The starting design is a nanobody modelled against the phosphocarrier protein HPr.

Target sequence: MLRAALLTIQTAQNIVIVQEVVVKNQAGLHTRPAAAVVKLASRFKSDFFIEMQGVVINAKSIIGVMSLAAPKGTKLTLKLDGEDADEAARQLVEFFEQGFGEQ

Starting nanobody: EVQLVESGGGLVQPGGSLRLSCAASGFTGGVIEDGWFRQAPGQEREFVAIIKASDGSTDYSDSAEGRFTISRDNAKNTVYLQMNSLKPEDTGVYFCARLELRRPGRGHEVWGQGTQVTVSS

Here is the predicted structure of the unmutated complex.
Amino acid sequence: MLRAALLTIQTAQNIVIVQEVVVKNQAGLHTRPAAAVVKLASRFKSDFFIEMQGVVINAKSIIGVMSLAAPKGTKLTLKLDGEDADEAARQLVEFFEQGFGEQ
Amino acid sequence: EVQLVESGGGLVQPGGSLRLSCAASGFTGGVIEDGWFRQAPGQEREFVAIIKASDGSTDYSDSAEGRFTISRDNAKNTVYLQMNSLKPEDTGVYFCARLELRRPGRGHEVWGQGTQVTVSS
């Protein structure tokens, strides 16, 4: 069975979300949007990780997110785990889809 | 066991210079990136400078650009921050951080405990 949809397994109050996004702004995931991603993520209790090209980093970590330096068009996998993971994923995915508020 | 230890902080007058050092020990993985961050009382920790291990390329915050220089001495496993033309708004605790590849596919971050920099007349 081939599916592109998220599979959520809930065994307690924790939710695991795995979602792909694409970097959309012209300048990419540079210093300013990296700081904004960390700030947004820090509002949630869920763990947040980003995988790029086979490397997983802690996305609540500013040095981790800045190290990605992902240019426009890069595919990233967001991984959220915690009781507020669905709301965290919704807001973080929307922020990526809006190009971090940049052109 | 992985450790970063900062040194070189202190009290300095406006316009002065300081050189911070970050000595790394216990690392067994590949270094991806080193950086300096700072935190003033009541403020969020903010980015100052980063240096990539792969090609030595650097990036700076707007407040650091032109005044601060990050560098790396691979033989000593030490990262430096040369701070020139210091201003009172540079006052804070300076942390070094490292992202390393501890095993294939896994980035792992480590932070130092910080060194105090105070710029006041």
């Amino acid at each position: 069975m081939l599916r592109a949809a998220l599979l959520t397994i809930q065994t307690a109050q924790n939710i695991v979300i795995v979602q792909e996004v694409v970097v959309k702004n012209q300048a990419g995931l540079h210093t300013r949007p990296a700081a904004a991603v960390v700030k947004l993520a820090s509002r949630f209790k869920s763990d947040f990780f980003i995988e790029m090209q086979g490397v997983v980093i802690n996305a609540k970590s500013i040095i981790g997110v800045m190290s990605l330096a992902a240019p426009k068009g890069t595919k990233l996998t967001l991984k959220l785990d915690g009781e507020d993971a669905d709301e965290a994923a919704r807001q973080l995915v929307e922020f990526f889809e809006q190009g971090f508020g940049e052109q | 066991e992985v450790q970063l230890v900062e040194s070189g902080g202190g009290l300095v007058q406006p316009g002065g210079s300081l050189r911070l050092s970050c000595a790394a020990s216990g690392f067994t993985g590949g270094v991806i990136e080193d950086g300096w961050f700072r935190q003033a009382p009541g403020q969020e920790r903010e980015f100052v400078a980063i240096i990539k291990a792969s090609d030595g390329s650097t990036d700076y915050s707007d407040s650091a650009e032109g005044r601060f220089t990050i560098s790396r001495d691979n033989a000593k496993n030490t990262v430096y921050l040369q701070m020139n033309s210091l201003k009172p708004e540079d006052t804070g605790v300076y942390f070094c951080a490292r992202l390393e590849l501890r095993r294939p596919g896994r980035g792992h971050e480590v932070w130092g405990q910080g060194t105090q920099v105070t710029v006041s007349s």

Numbering is sequential along each chain and follows no antibody scheme. The nanobody's framework residues F37, F47 and W111 cover a helical patch formed by the target's T31, I62, I63 and M66. CDR1 and CDR2 sit against the same region, while CDR3 extends from it to the strand carrying the target's V56. All structures and effects described here come from a model that predicts the complex and scores its interface, and none has been confirmed by experiment.

## Position 98

R98, in CDR3, grazes the target's I63. What does the charge-preserving substitution R98K do?

The variant ranks far lower than the start, and the model cannot place it reliably. So light a contact does not explain the loss, though arginine may help shape the loop.

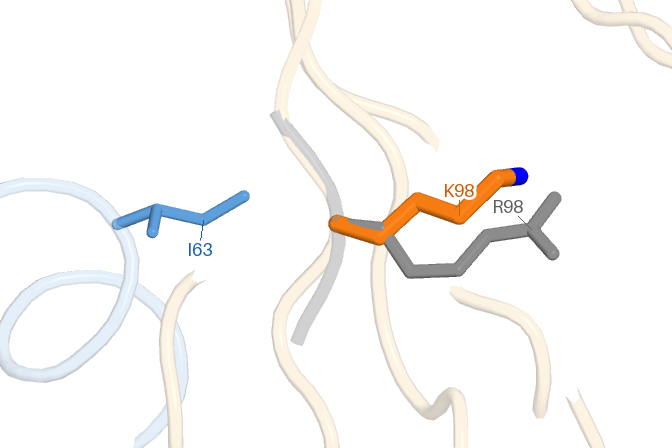
R98K is overlaid on the earlier pose near target I63, with the old side chain gray, the new one orange and target residues blue. Only one of the repeated predictions is pictured each time, with dashes for its possible hydrogen bonds; the text counts only contacts that most of the models share.

## Position 50

I50, in CDR2, rests against the target's M66. How does I50W fare?

Computed binding goes down sharply, leaving no dependable pose. Tryptophan is probably too bulky for the space that isoleucine fills.

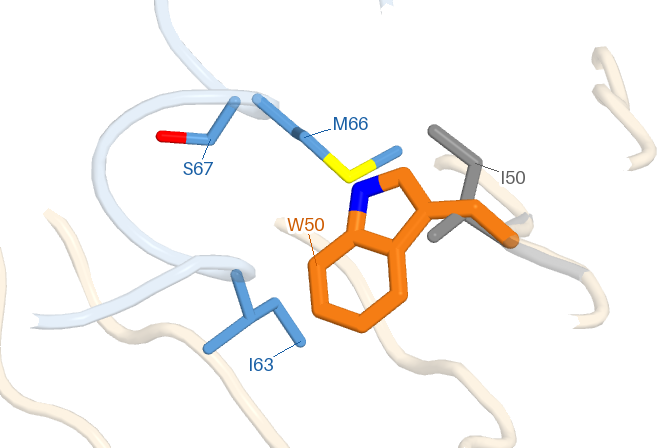
I50W is overlaid on the earlier pose beside target I63, M66 and S67.

## Asparagine at 105

G105, in CDR3, shares a backbone hydrogen bond with the target's V56. What follows from G105N?

The variant ranks higher and becomes the working design. The bond persists, and the nanobody's L99 gains contact with the target's I63. Asparagine may favor a loop shape that suits this strand.

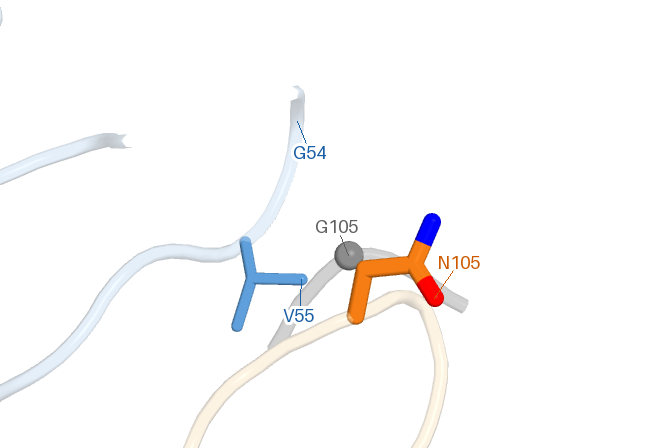
G105N is shown with target G54 and V55.

## Phenylalanine at 105

N105 now makes that bond to the target's V56. How does N105F compare?

It is predicted to bind far worse, with no trustworthy pose. A large hydrophobic ring may be a poor fit for this part of the loop.

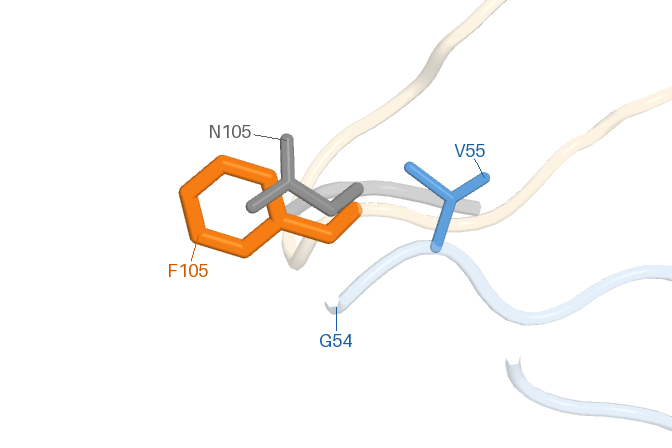
N105F appears beside target G54 and V55.

## Positions 52 and 97

K52, in CDR2, brushes the target's M66, S67 and A69, and A97, in CDR3, just reaches its I63. What is the effect of K52Q+A97I?

The predicted effect is strongly negative, and no convincing complex emerges. Isoleucine may crowd the helix, but either substitution could be responsible.

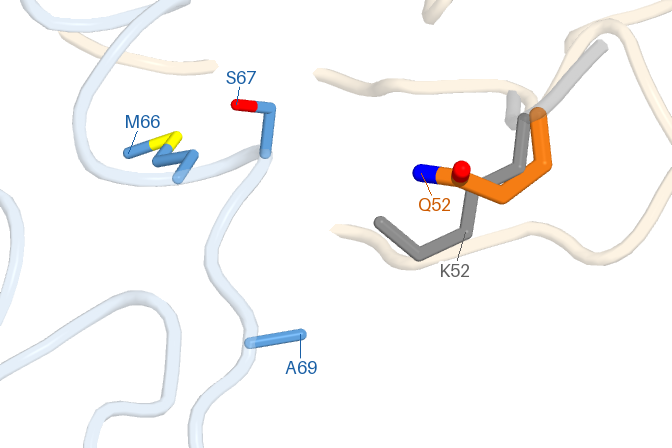
K52Q is overlaid on the earlier pose near target M66, S67 and A69.

## Histidine at 105

With the backbone of N105 bonded to the target's V56, where does N105H rank?

It ranks lower. The backbone bond survives, and the nanobody's D59 gains a hydrogen bond to the target's T31, so the contacts do not account for the decline.

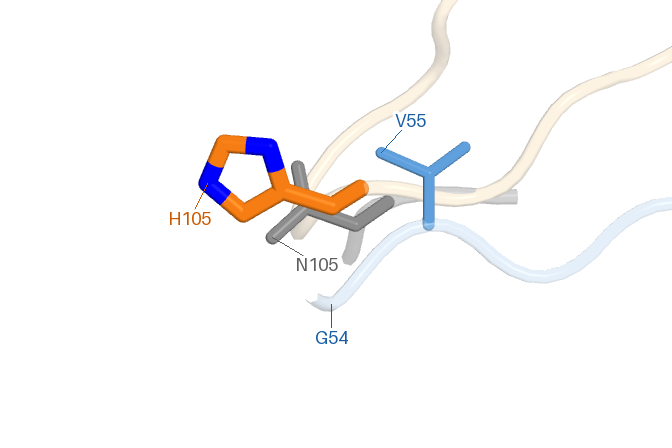
N105H is drawn with target G54 and V55.

## Positions 97 and 101

In CDR3, A97 and L101 make light contact with the target's I63 and V55, respectively. What happens with A97V+L101V?

The variant is far inferior by the score. V97 and the nanobody's E109 both lie against the target's I63, but V101 has no lasting contact. Packing is also lost between E109 and the target's S61, and between the nanobody's W111 and the target's I62. Extra bulk at 97 may displace these neighbors.

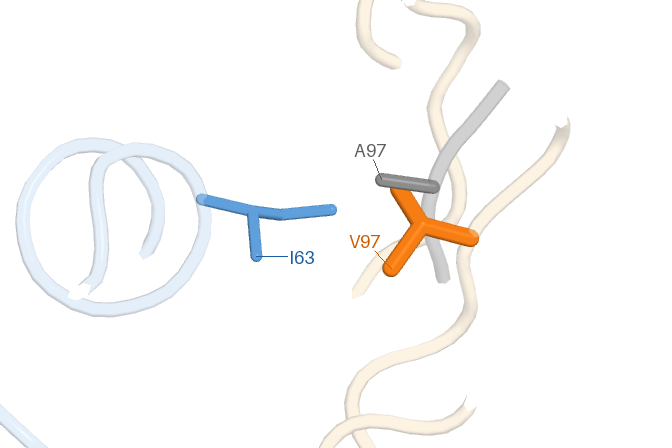
A97V is shown next to target I63.

## Tyrosine at 109

E109, in CDR3, lies against the target's S61 and hydrogen-bonds to it. What does E109Y do?

Computed binding goes down steeply, and the placement becomes uncertain. A carboxylate is a good partner for a serine hydroxyl, and a bulky neutral ring probably cannot take its place.

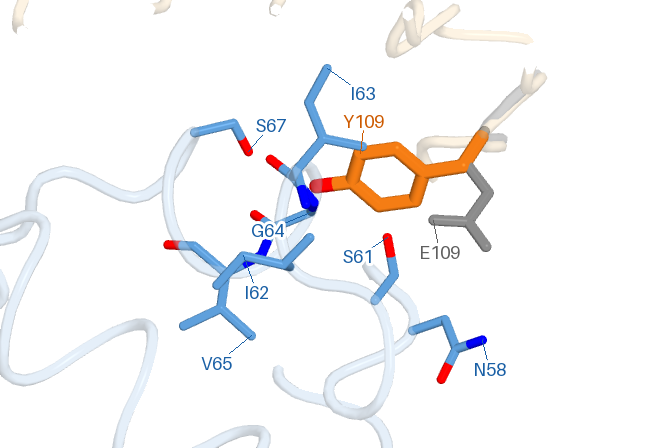
E109Y is overlaid on the earlier pose near target S61, I62, I63 and G64.

## Lysine at 33

E33, in CDR1, sits against the target's S67. How does the charge reversal E33K fare?

It ranks far lower, without a reliable pose. Lysine's length or positive charge may be unsuitable beside this helix.

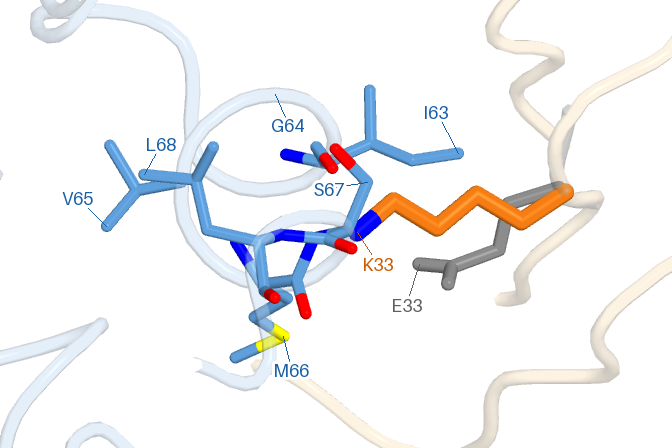
E33K is overlaid on the earlier pose near target I63, M66 and S67.

## Isoleucine at 33

What if the same glutamate, facing the target's S67, gives way to a hydrophobic residue in E33I?

The variant is predicted to bind much worse, and its position on HPr is unresolved. A branched, nonpolar side chain may sit poorly against the serine hydroxyl.

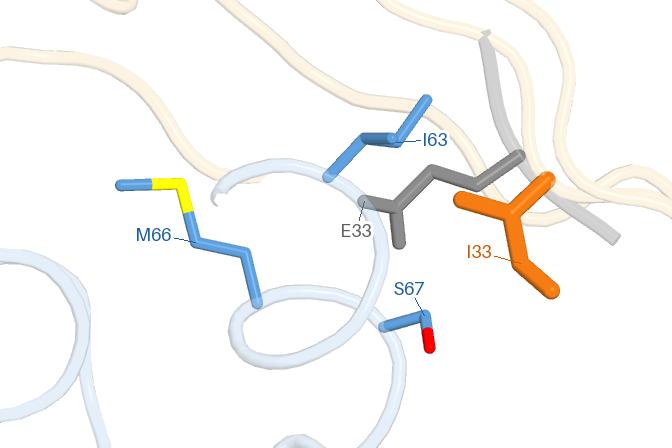
E33I appears with target I63, M66 and S67.

## Alanine at 109

E109 reaches the target's S61 with a hydrogen bond. What is the result of E109A?

The predicted effect is large and negative, with no credible pose. Since a small replacement fares as poorly as tyrosine, loss of the polar interaction is a likelier cause than crowding alone.

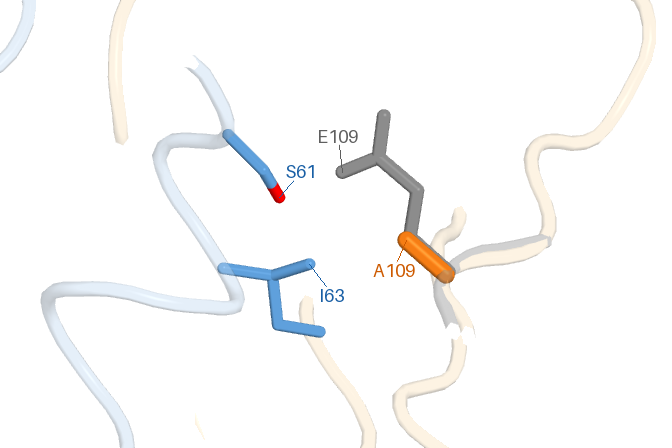
E109A is overlaid on the earlier pose beside target S61 and I63.

## Positions 105 and 107

CDR3 residues N105 and G107 both bond to the backbone of the target's V56. How does N105L+G107F rank?

It ranks far lower, and the model finds no firm placement. The new side chains may disturb the backbone pairing, though their effects cannot be separated.

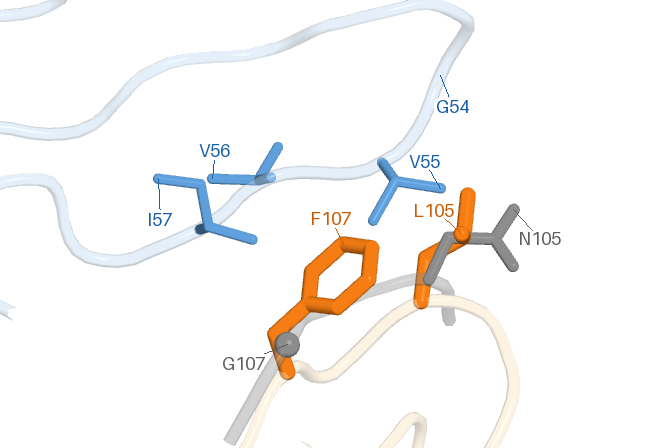
N105L+G107F is overlaid on the earlier pose along target G54, V55, V56 and I57.

## Position 101

L101 skims the target's V55. What does L101V do alone?

Computed binding goes down. Valine keeps no consistent contact, probably because it is too short. The loss is smaller than with A97V+L101V, suggesting that A97V adds its own penalty in that pair.

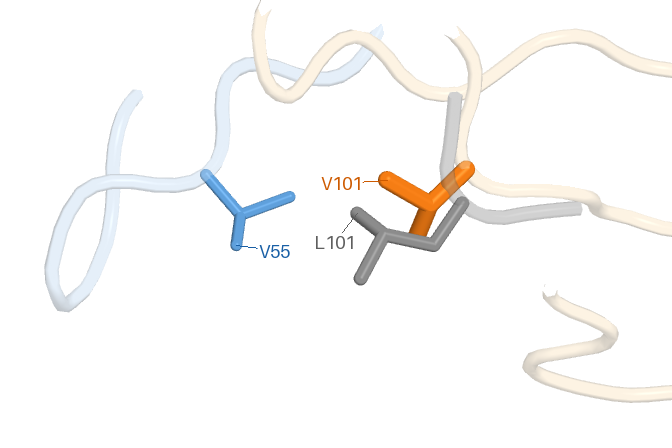
L101V is shown beside target V55.

## Positions 52 and 104

K52 lightly contacts the target's M66, S67 and A69, while P104, in CDR3, has no regular partner on HPr. What comes of K52N+P104G?

The variant is superior by the score, and both substitutions join N105 in the working design. Neither new residue holds a target contact, so the interface offers no direct explanation. Removing a charge or relaxing the loop could each contribute.

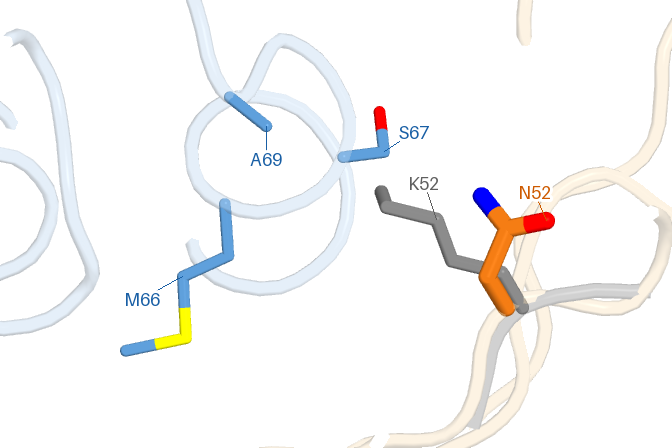
K52N is drawn with target M66, S67 and A69.

## Positions 59 and 99

D59, in CDR2, grazes the target's T31, and L99, in CDR3, rests on its I63 and G64. How does D59Y+L99M compare?

It is predicted to bind far worse and has no dependable pose. Tyrosine may be too large, or flexible methionine may fit the helix less snugly than leucine.

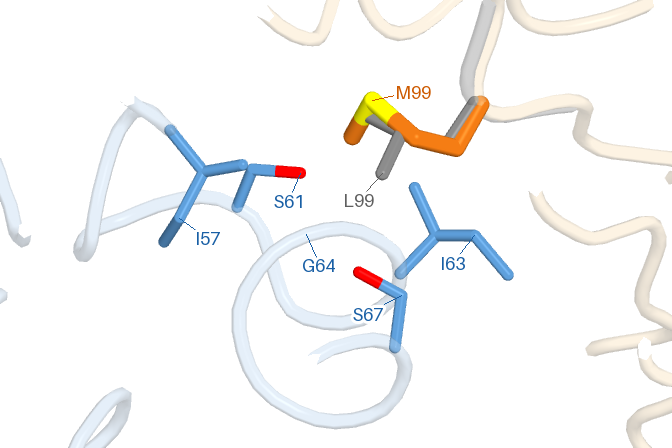
L99M is overlaid on the earlier pose near target I57, I63 and G64.

## Asparagine at 109

E109 still hydrogen-bonds to the target's S61. What does the polar substitution E109N do?

The variant ranks far lower and cannot be positioned with confidence. Taken with tyrosine and alanine, this suggests that the site needs glutamate's reach, its charge or both.

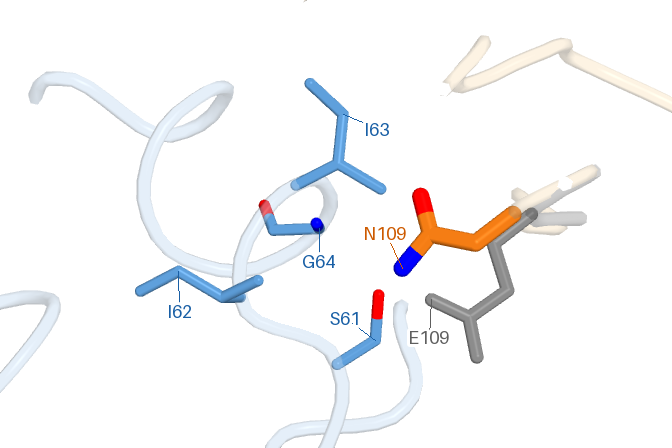
E109N is overlaid on the earlier pose beside target S61, I62, I63 and G64.

## Glycine at 105

N105, bonded to the target's V56, now follows G104 in the loop. What happens on reverting it with N105G?

Computed binding goes down sharply. The backbone bond remains, but the pose shifts, and the nanobody's L99 and E109 lose their packing against the target's I63 and S61, respectively. Adjacent glycines may leave the loop too flexible.

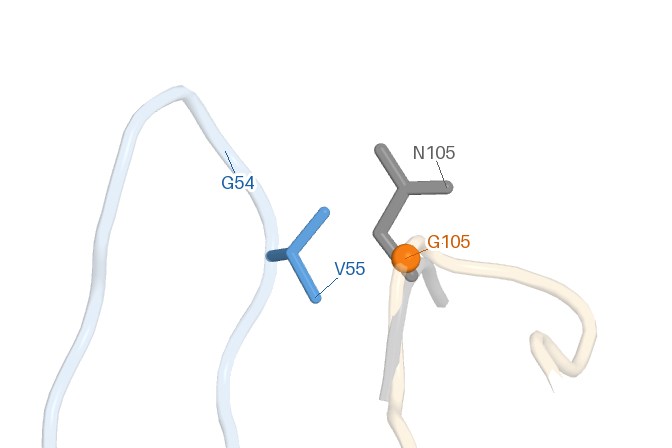
N105G appears beside target G54 and V55.

## Serine at 33

In the working design, E33 lies against the target's I63 and S67. Where does E33S rank?

It ranks higher and is kept. S33 hydrogen-bonds to the target's S67, and the nanobody's I50 and A97 settle against the target's I63, although L99 loses that contact and E109 loses its packing against the target's S61. Unlike lysine or isoleucine, serine is both small and polar, which may let it bond while its neighbors close in.

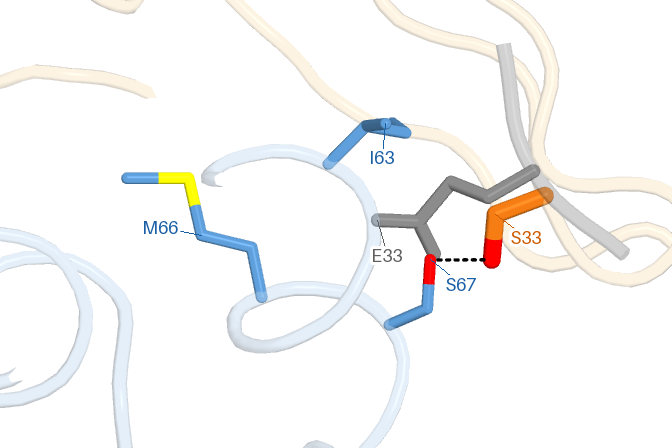
E33S is shown with target I63, M66 and S67.

## What the predictions favor

The best design overall is E33S+K52N+P104G+G105N. It ranks far higher than the start, and its interface is predicted with confidence.

Final nanobody: EVQLVESGGGLVQPGGSLRLSCAASGFTGGVISDGWFRQAPGQEREFVAIINASDGSTDYSDSAEGRFTISRDNAKNTVYLQMNSLKPEDTGVYFCARLELRRGNRGHEVWGQGTQVTVSS

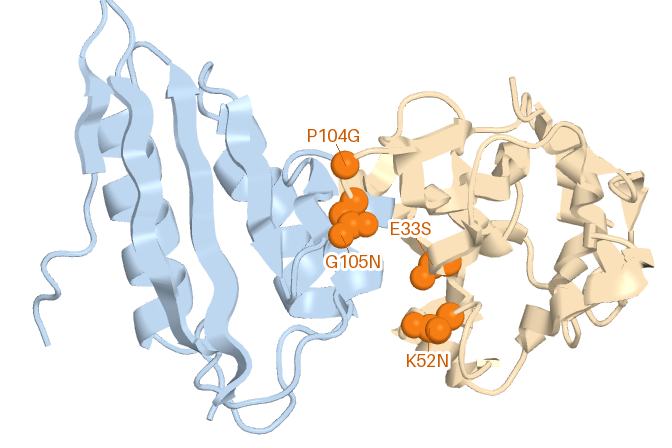
The final complex shows the target in pale blue and the nanobody in pale orange, with side chains that differ from the start as orange spheres.

The predictions favor a closely fitted hydrophobic surface over HPr's T31, I62, I63, G64 and M66. The nanobody supplies it with aromatic F37, F47 and W111, which no variant tests, and aliphatic I50, A97 and L99, with D59 also meeting the target's T31. Two polar contacts accompany this surface: a small serine at 33 for the target's S67, and glutamate at 109 for its S61.

Along the strand, the favored nanobody pairs the backbones of N105 and G107 with the target's V56 and uses leucine at 101 to reach its V55. Asparagine outranks glycine, histidine and phenylalanine at 105, while N52 and G104 are supported only as a pair.

The predictions argue against extra bulk at 50 and probably 97, lysine or isoleucine at 33, a shorter side chain at 101, and replacing E109. They also favor keeping R98, where even a conservative substitution carries a large predicted cost despite little contact with the target.